# Design review: a minibinder for a Post-SET domain-containing protein

The binder covers one face of a Post-SET domain-containing protein from Actinomycetota. This surface consists of a long helix bearing both hydrophobic and charged side chains, together with neighboring strands and loops. All structures and outcomes here come from computation, not experiment.

Target sequence: MNREERIGMNEAVFRDVNERIQDVASAFDLTKEPLDLICECGDASCVERISLTRDEYERVRAESHLFAVASGHVAPDVEEVVETRSGYDVVRKFKGAPAEIAQKTDPRSGS

Starting binder, 64 residues in three helices: NLEALKERGRGLSRREVRRLYREEIIRILAEAMPEIERDIAQGRAPSPEMFEALARLIEIWRRQ

Predicted starting complex, target first:
């Protein structure tokens, strides 16, 4: 597996965990305050947490190729920072293989 | 399932709901590890480091 594929698959695993966390937060009606999620960067060893409300998280999930990462955790060879927030950045995958991997692994679009 | 979680949270104090929520996050992280472990054993991504990262995240949530 090449670097772009490794990064994309790592981010997809972290995104899947965050999807499940946000579902549980919704079930407990805990989405009005920021909740801790995990950084969705391509570093497989990352253990940083990020803080988003449900509305913030849903804006990131609006497109398959958007991810939320700890501040400065962008991988600039495969993605660009498109928004900076307190405690996290939103990154967008570059067109081509990075974006295709993000779309193929998106649980919301794989139905 | 999410409907069962909603039911379990009814009637609980805010502190109890937050404790149950933390336990569910730990369960989510723990459930992801067997899938990664199988992929590693078969030589597929994601990397072995992610298995270790999820284990460390479980410990981080337990200490919060």
């Amino acid at each position: 597996m090449n670097r772009e594929e490794r990064i994309g698959m790592n981010e997809a695993v972290f995104r899947d965990v965050n999807e499940r966390i946000q579902d549980v937060a919704s079930a407990f009606d805990l989405t009005k305050e920021p909740l801790d999620l995990i950084c969705e960067c391509g570093d497989a060893s990352c253990v940083e947490r990020i803080s988003l409300t449900r509305d913030e998280y849903e804006r990131v999930r609006a497109e398959s190729h958007l991810f939320a990462v700890a501040s400065g955790h962008v991988a600039p060879d495969v993605e660009e920072v498109v928004e900076t927030r307190s405690g996290y950045d939103v990154v967008r995958k570059f067109k081509g293989a990075p974006a295709e991997i993000a779309q193929k692994t998106d649980p919301r679009s794989g139905s | 399932n999410l409907e069962a979680l909603k039911e379990r949270g009814r009637g609980l104090s805010r502190r109890e709901v937050r404790r149950l929520y933390r336990e569910e996050i730990i369960r989510i992280l723990a459930e992801a590890m067997p899938e990664i472990e199988r992929d590693i054993a078969q030589g597929r991504a994601p990397s072995p480091e992610m298995f270790e990262a999820l284990a460390r995240l479980i410990e981080i949530w337990r200490r919060q």

Each candidate is built on and compared with the template, the best design so far. Target residues are marked as such; all others belong to the binder.

## Helices 2 and 3 across the target face

Candidate 1 combines Y21N and A53T. Y21 in helix 2 lies against target V24, A25, F28 and L30, and A53 in helix 3 meets target S45. Predicted affinity worsens sharply. No reliable pose emerges, so contacts cannot show which substitution is responsible.

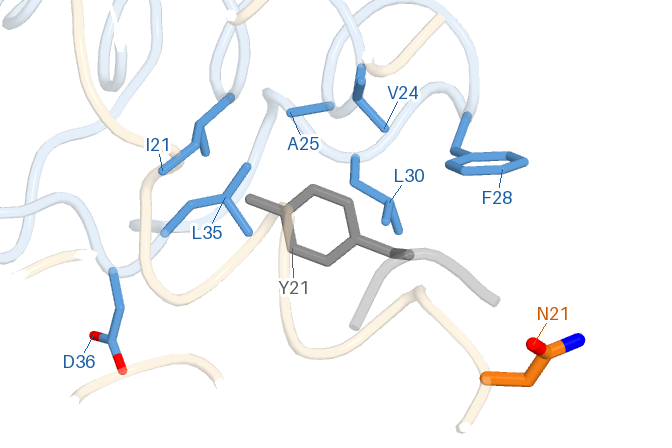
Y21N overlaid on the template pose near target V24, F28 and L30, with the old side chain gray, the new one orange and target residues blue. These views use one predicted model apiece and draw its polar contacts as dashes; a bond that most other predictions lack is treated as absent in the text.

Candidate 2 makes Y21L at the same patch and R56M, where arginine rests on target V47. The prediction is a large regression from the template. Both replacements are hydrophobic, yet the binder has no dependable placement, and the cause is unresolved.

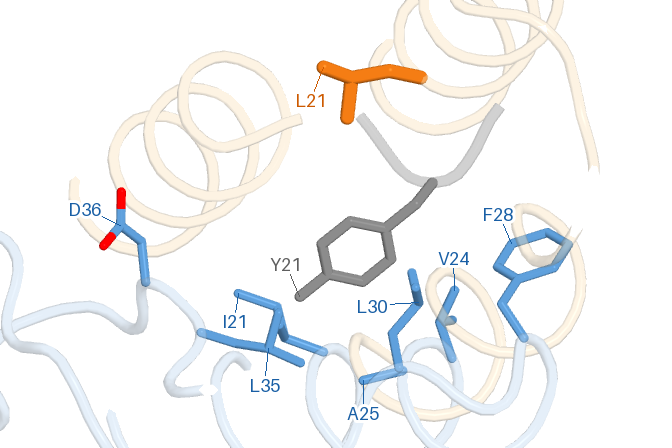
Y21L overlaid on the template pose near target V24, F28 and L30.

Candidate 3 carries M50P and W61F. M50 contacts target N10, V13, F14 and A44, while W61 covers target D36, I38 and R49. The binder is expected to be much looser. Its pose is uncertain; proline plausibly disturbs helix 3 as well as removing the methionine's packing.

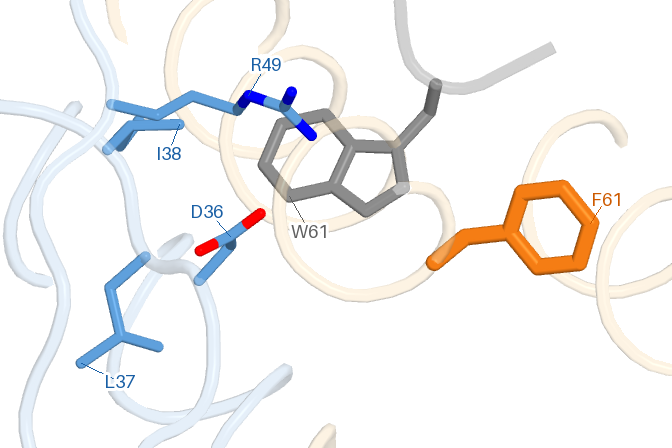
W61F overlaid on the template pose near target D36, I38 and R49.

Candidate 4 introduces V17R and I25V in helix 2. V17 touches target F28 and L30, and I25 touches target I21. Predicted affinity is raised, and this becomes the template. Those contacts persist, and R17 adds a hydrogen bond to the backbone of target F28. Arginine may suit this end of the target helix, where backbone carbonyls tend to be exposed. E35 also gains a salt bridge to target R20, though near the like charge of target D16. Neither substitution can be credited alone.

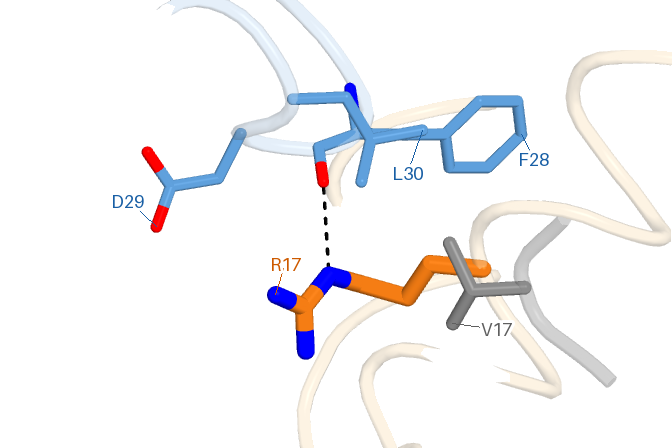
V17R beside target F28, D29 and L30.

## The target's strands and adjoining helix

Candidate 5 pairs E49L with W61F. E49 grazes target A44 and S45, and W61 lies over target D36, L37, I38 and R49. The computed verdict is neutral, and the template stays. L49 remains peripheral, F61 keeps only target D36 and R49, and Q64 loses its hydrogen bond to target R49. The smaller ring seems tolerable, which points toward proline in candidate 3.

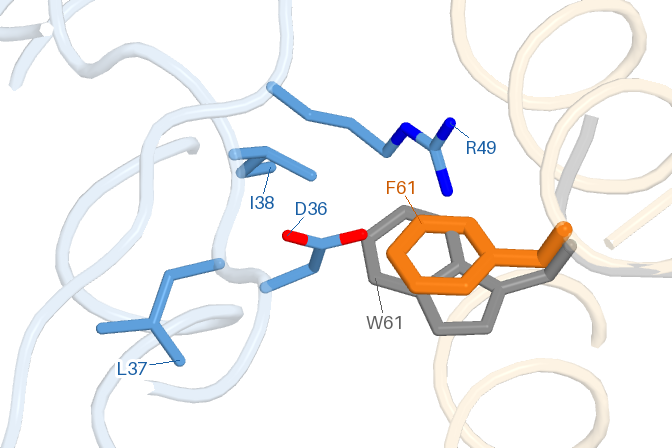
W61F beside target D36, L37, I38 and R49.

Candidate 6 makes E35N and L57V. E35 pairs with target R20 near target D16, and L57 sits on target I38 and V47. Modelled affinity falls steeply. N35 has no lasting contact, and V57 reaches only target I38. The lost salt bridge, the shorter hydrophobic side chain or both could be responsible.

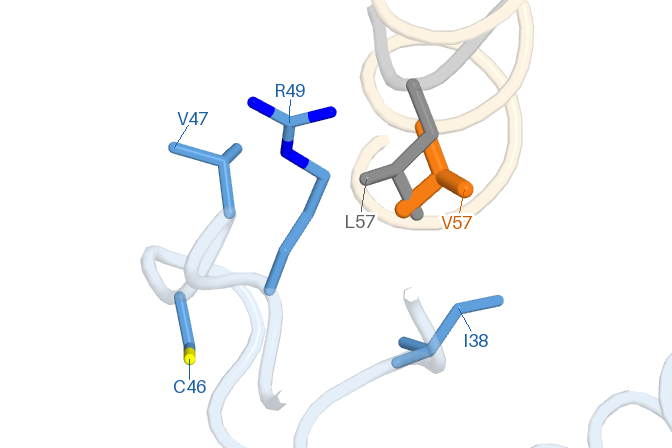
L57V beside target I38 and V47.

Candidate 7 combines V25I, beside target I21, with I60E, where isoleucine leans on target R49. A large regression is predicted, with no trustworthy pose. Since the starting binder docks with I25, glutamate is the likelier cause, despite the opposite charge nearby.

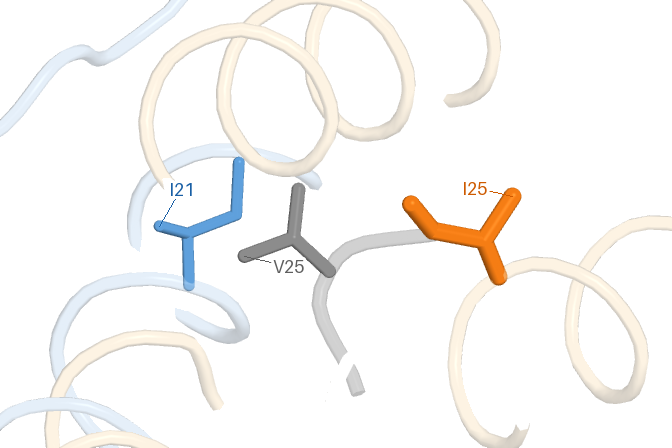
V25I overlaid on the template pose near target I21.

Candidate 8 carries L5N and V25W. L5 in helix 1 contacts target V24 and F28, and V25 contacts target I21. Binding is expected to be far looser. W25 additionally reaches target I38 and hydrogen bonds to the backbone of target D36. However, N5, L2 and Y21 lose target V24, and Y21 also loses target F28. Polarity at position 5 or bulk at 25 may unseat this hydrophobic cluster.

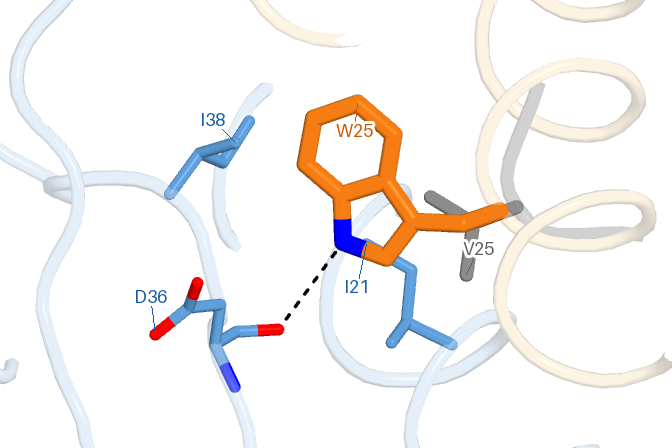
V25W beside target I21, D36 and I38.

## The loops and the patch around target F28

Candidate 9 introduces S47N and A53H. S47 brushes target N10 and A44, and A53 meets target S45. Predicted affinity is greatly lowered. N47 stays marginal, while H53 spreads over target F14, A44, S45 and C46, hydrogen bonding to the loop backbone. Q64 loses its bond to target R49. The added contacts do not explain the decline, though burying histidine may be costly.

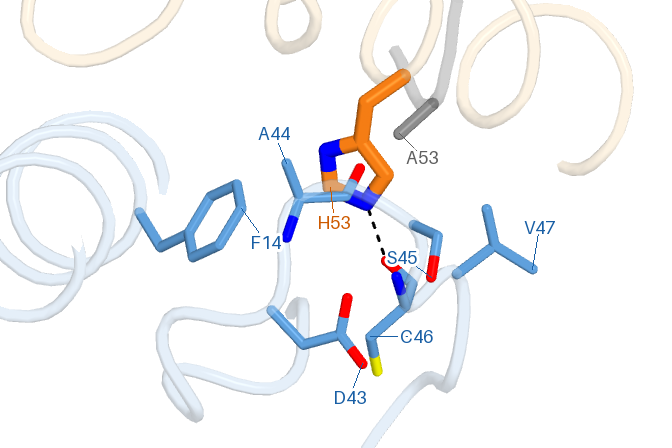
A53H beside target F14, A44, S45 and C46.

Candidate 10 pairs K6R with Y21F. K6 touches target A27, and Y21 nests among target I21, V24, A25, F28, L30 and L35. The predicted verdict is neutral, so neither is kept. Both replacements preserve these contacts, suggesting that the tyrosine hydroxyl adds little.

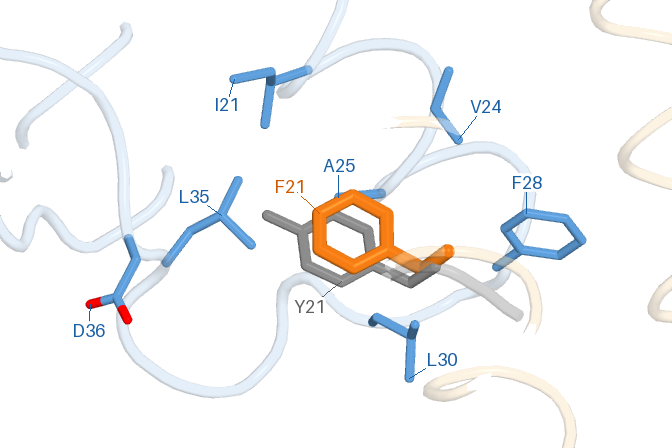
Y21F among target I21, V24, F28, L30 and L35.

Candidate 11 makes A45F and L57D. A45 skims target M1, and L57 rests on target I38 and V47. Computed affinity worsens greatly. F45 gains target N10 and V13, but D57 leaves target I38 and scarcely reaches target V47. As with L57V, reduced packing is a likely cause, here compounded by a charge facing nonpolar surface.

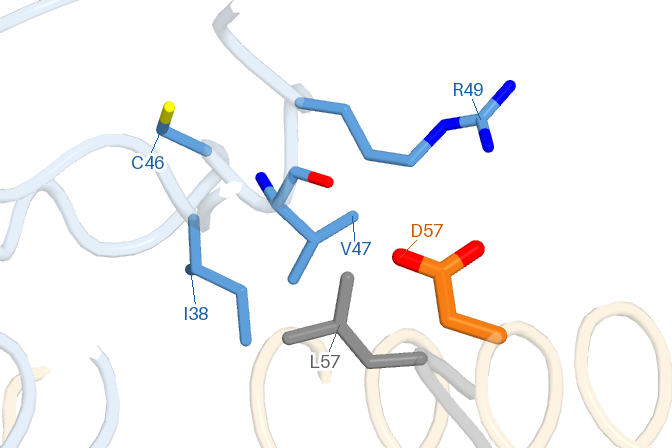
L57D beside target I38 and V47.

Candidate 12 combines E37Q, at a position with no stable target contact, and P46Y, where proline meets target M9 and N10. The prediction is essentially unchanged, and the template stays. Neither new residue engages the target, and R18 loses its salt bridge to target E33. The proline's contacts appear dispensable.

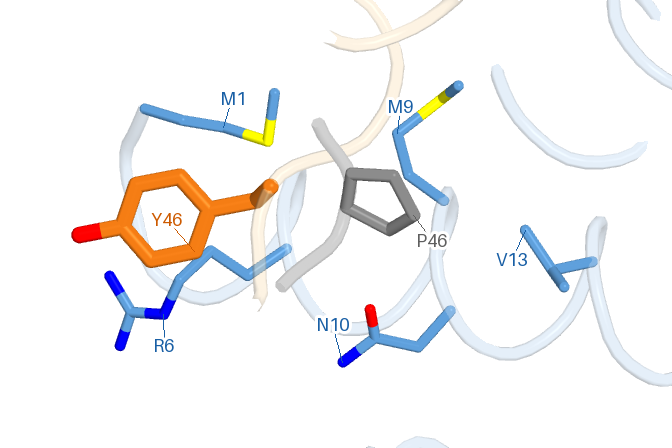
P46Y near target M9, N10 and V13.

Candidate 13 carries Y21F, in the patch around target F28, and I60A, where isoleucine contacts target R49. Binding is expected to be on par with the template, which is retained. F21 preserves the ring's contacts, A60 only grazes target R49, and the Q64 hydrogen bond disappears. Packing at position 60 thus seems optional, suggesting that charge is the difficulty with I60E.

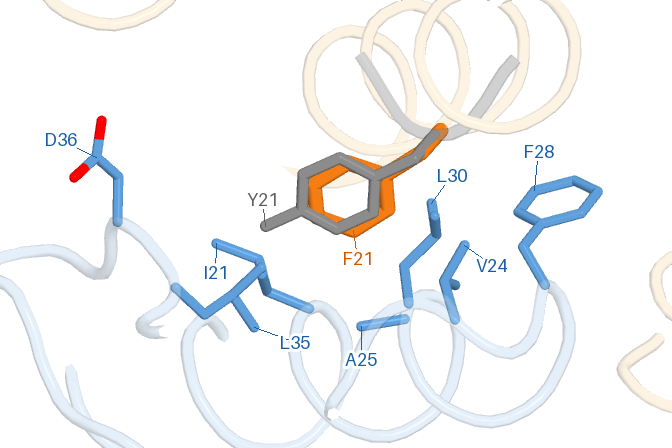
Y21F among target V24, A25, F28 and L30.

Candidate 14 introduces L20I and L29N. L20 lies on target F28, and L29 lightly touches target V17. Predicted affinity is much lower, and no convincing pose is found. Both replacements favor a helix less than leucine does, so helix 2 may be destabilized.

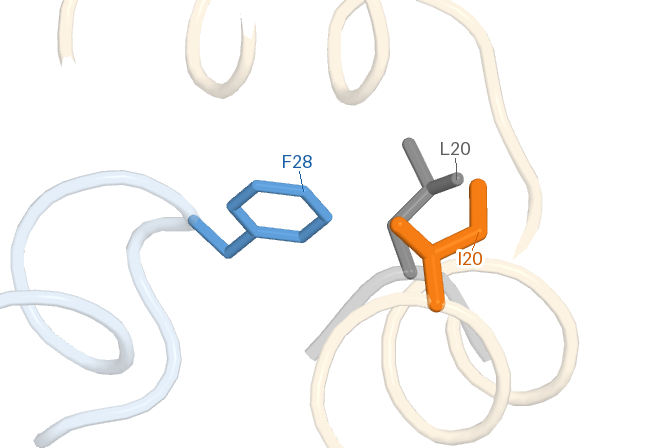
L20I overlaid on the template pose near target F28.

Candidate 15 pairs Y21F, again at the target F28 patch, with M50L, where methionine spans target N10, V13, F14 and A44. The modelled verdict is neutral, and neither is adopted. F21 keeps the tyrosine's contacts and L50 loses only target N10, so the nonpolar contacts probably matter most at position 50.

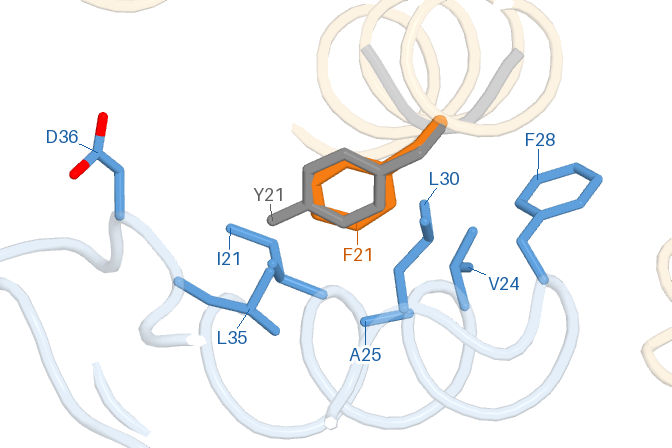
Y21F among target I21, V24, F28 and L30.

## Helix 2 along the target helix

Candidate 16 makes R17Y and S47M. R17 contacts target F28 and L30 and hydrogen bonds to the former's backbone, while S47 brushes target N10 and A44. Predicted affinity drops sharply. M47 gains packing against target R6 and A44, but Y17 lacks the hydrogen bond, and both it and R18 lose target L30. A poorer hold on the end of the target helix is a plausible reason.

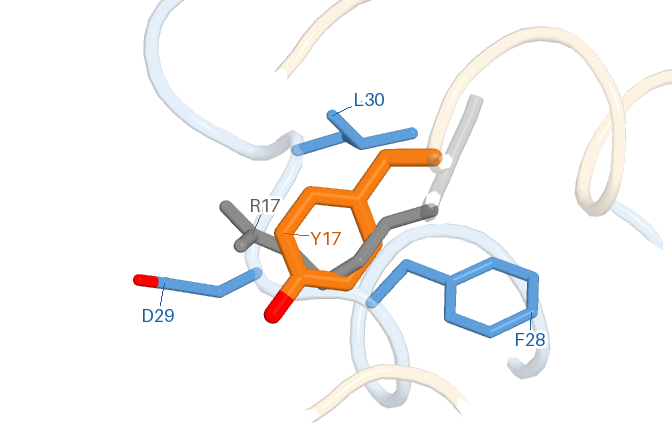
R17Y beside target F28, D29 and L30.

Candidate 17 combines Y21N and P34A. Y21 contacts target I21, V24, A25, F28, L30 and L35, while P34 has no persistent target partner. An improvement is predicted, and this becomes the template. N21 retains only target F28 and L30, while I28 gains target V17 and W61 gains target I21. Removing proline may relax helix 2, or the smaller N21 may let the binder settle differently. Y21N also appears in candidate 1, so the opposite outcomes presumably reflect the partner substitution or the template.

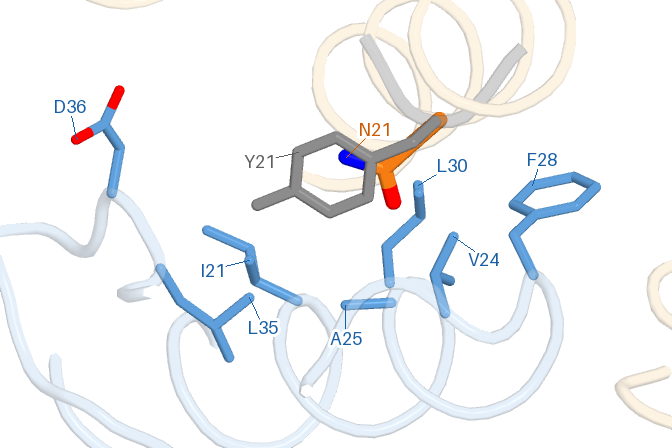
Y21N near target I21, V24, F28 and L30.

Candidate 18 carries I28Q and E35W. I28 sits against target V17, R20 and I21, and E35 forms a salt bridge with target R20. The binder is expected to be much looser and cannot be placed reliably. Making a central hydrophobic contact polar while removing a charge pair could account for this.

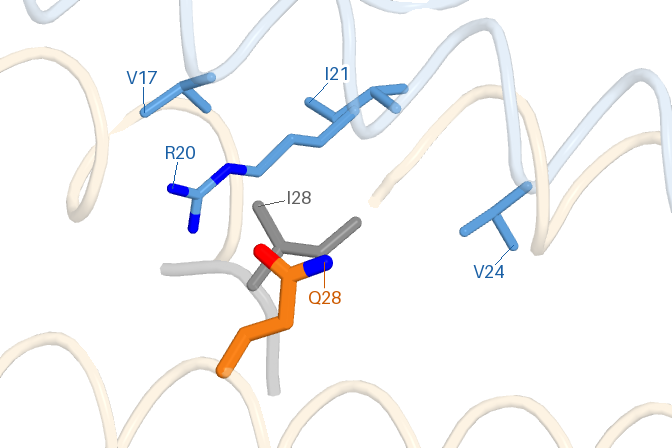
I28Q overlaid on the template pose near target V17, R20 and I21.

Candidate 19 introduces L2F and R17L. L2 touches target D23 and V24, and R17 holds target F28 and L30. Predicted affinity is greatly lowered, with no settled pose. A leucine side chain cannot supply arginine's hydrogen bond, though crowding by F2 may also contribute.

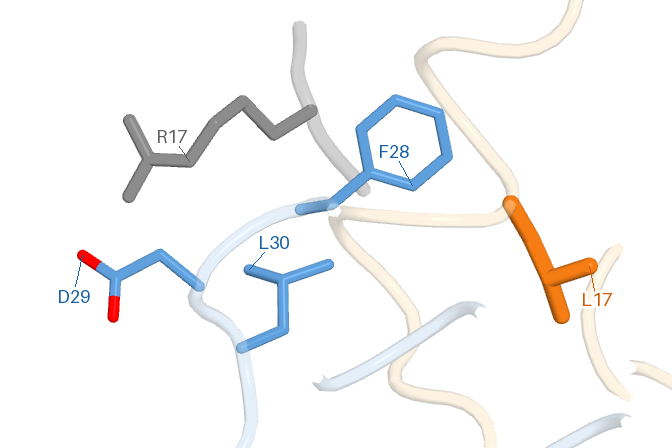
R17L overlaid on the template pose near target F28, D29 and L30.

## The whole interface

Candidate 17 is the best design overall. It carries V17R, Y21N, I25V and P34A, has a confidently modelled interface, and is predicted to bind far better than the start.

Final sequence: NLEALKERGRGLSRRERRRLNREEVIRILAEAMAEIERDIAQGRAPSPEMFEALARLIEIWRRQ

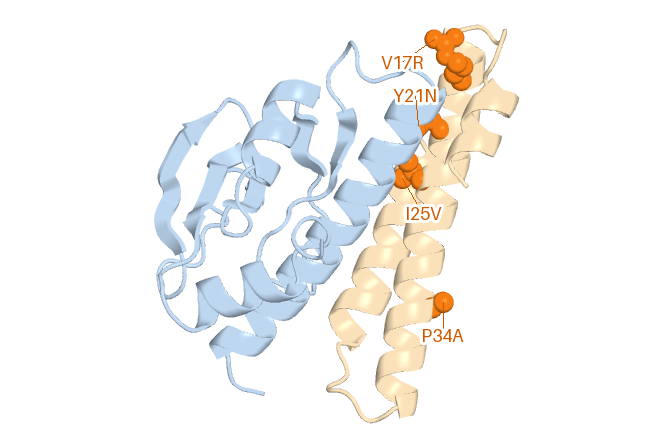
The final complex, with the target pale blue, the binder pale orange and side chains that differ from the start as orange spheres.

Because substitutions come in pairs, preferences at single positions remain inferences. The predictions favor aliphatic side chains along the target helix: L5 and L20 on target F28, a compact V25 on target I21, and I28 on target V17, R20 and I21. Around this core, they favor arginine at 17 for the backbone of target F28 and glutamate at 35 for target R20. Position 21 accepts tyrosine or phenylalanine, and the best design has asparagine there together with A34.

On helix 3, the predictions favor methionine or leucine at 50 for target V13 and F14, a small alanine at 53, and leucine at 57 for target I38 and V47. Position 61 accepts tryptophan or phenylalanine, and positions 46 and 49 appear forgiving. The predictions argue against proline at 50, acids at 57 or 60, polar replacements at 5 or 28, and bulky side chains at 25 or 53, even when these add contacts.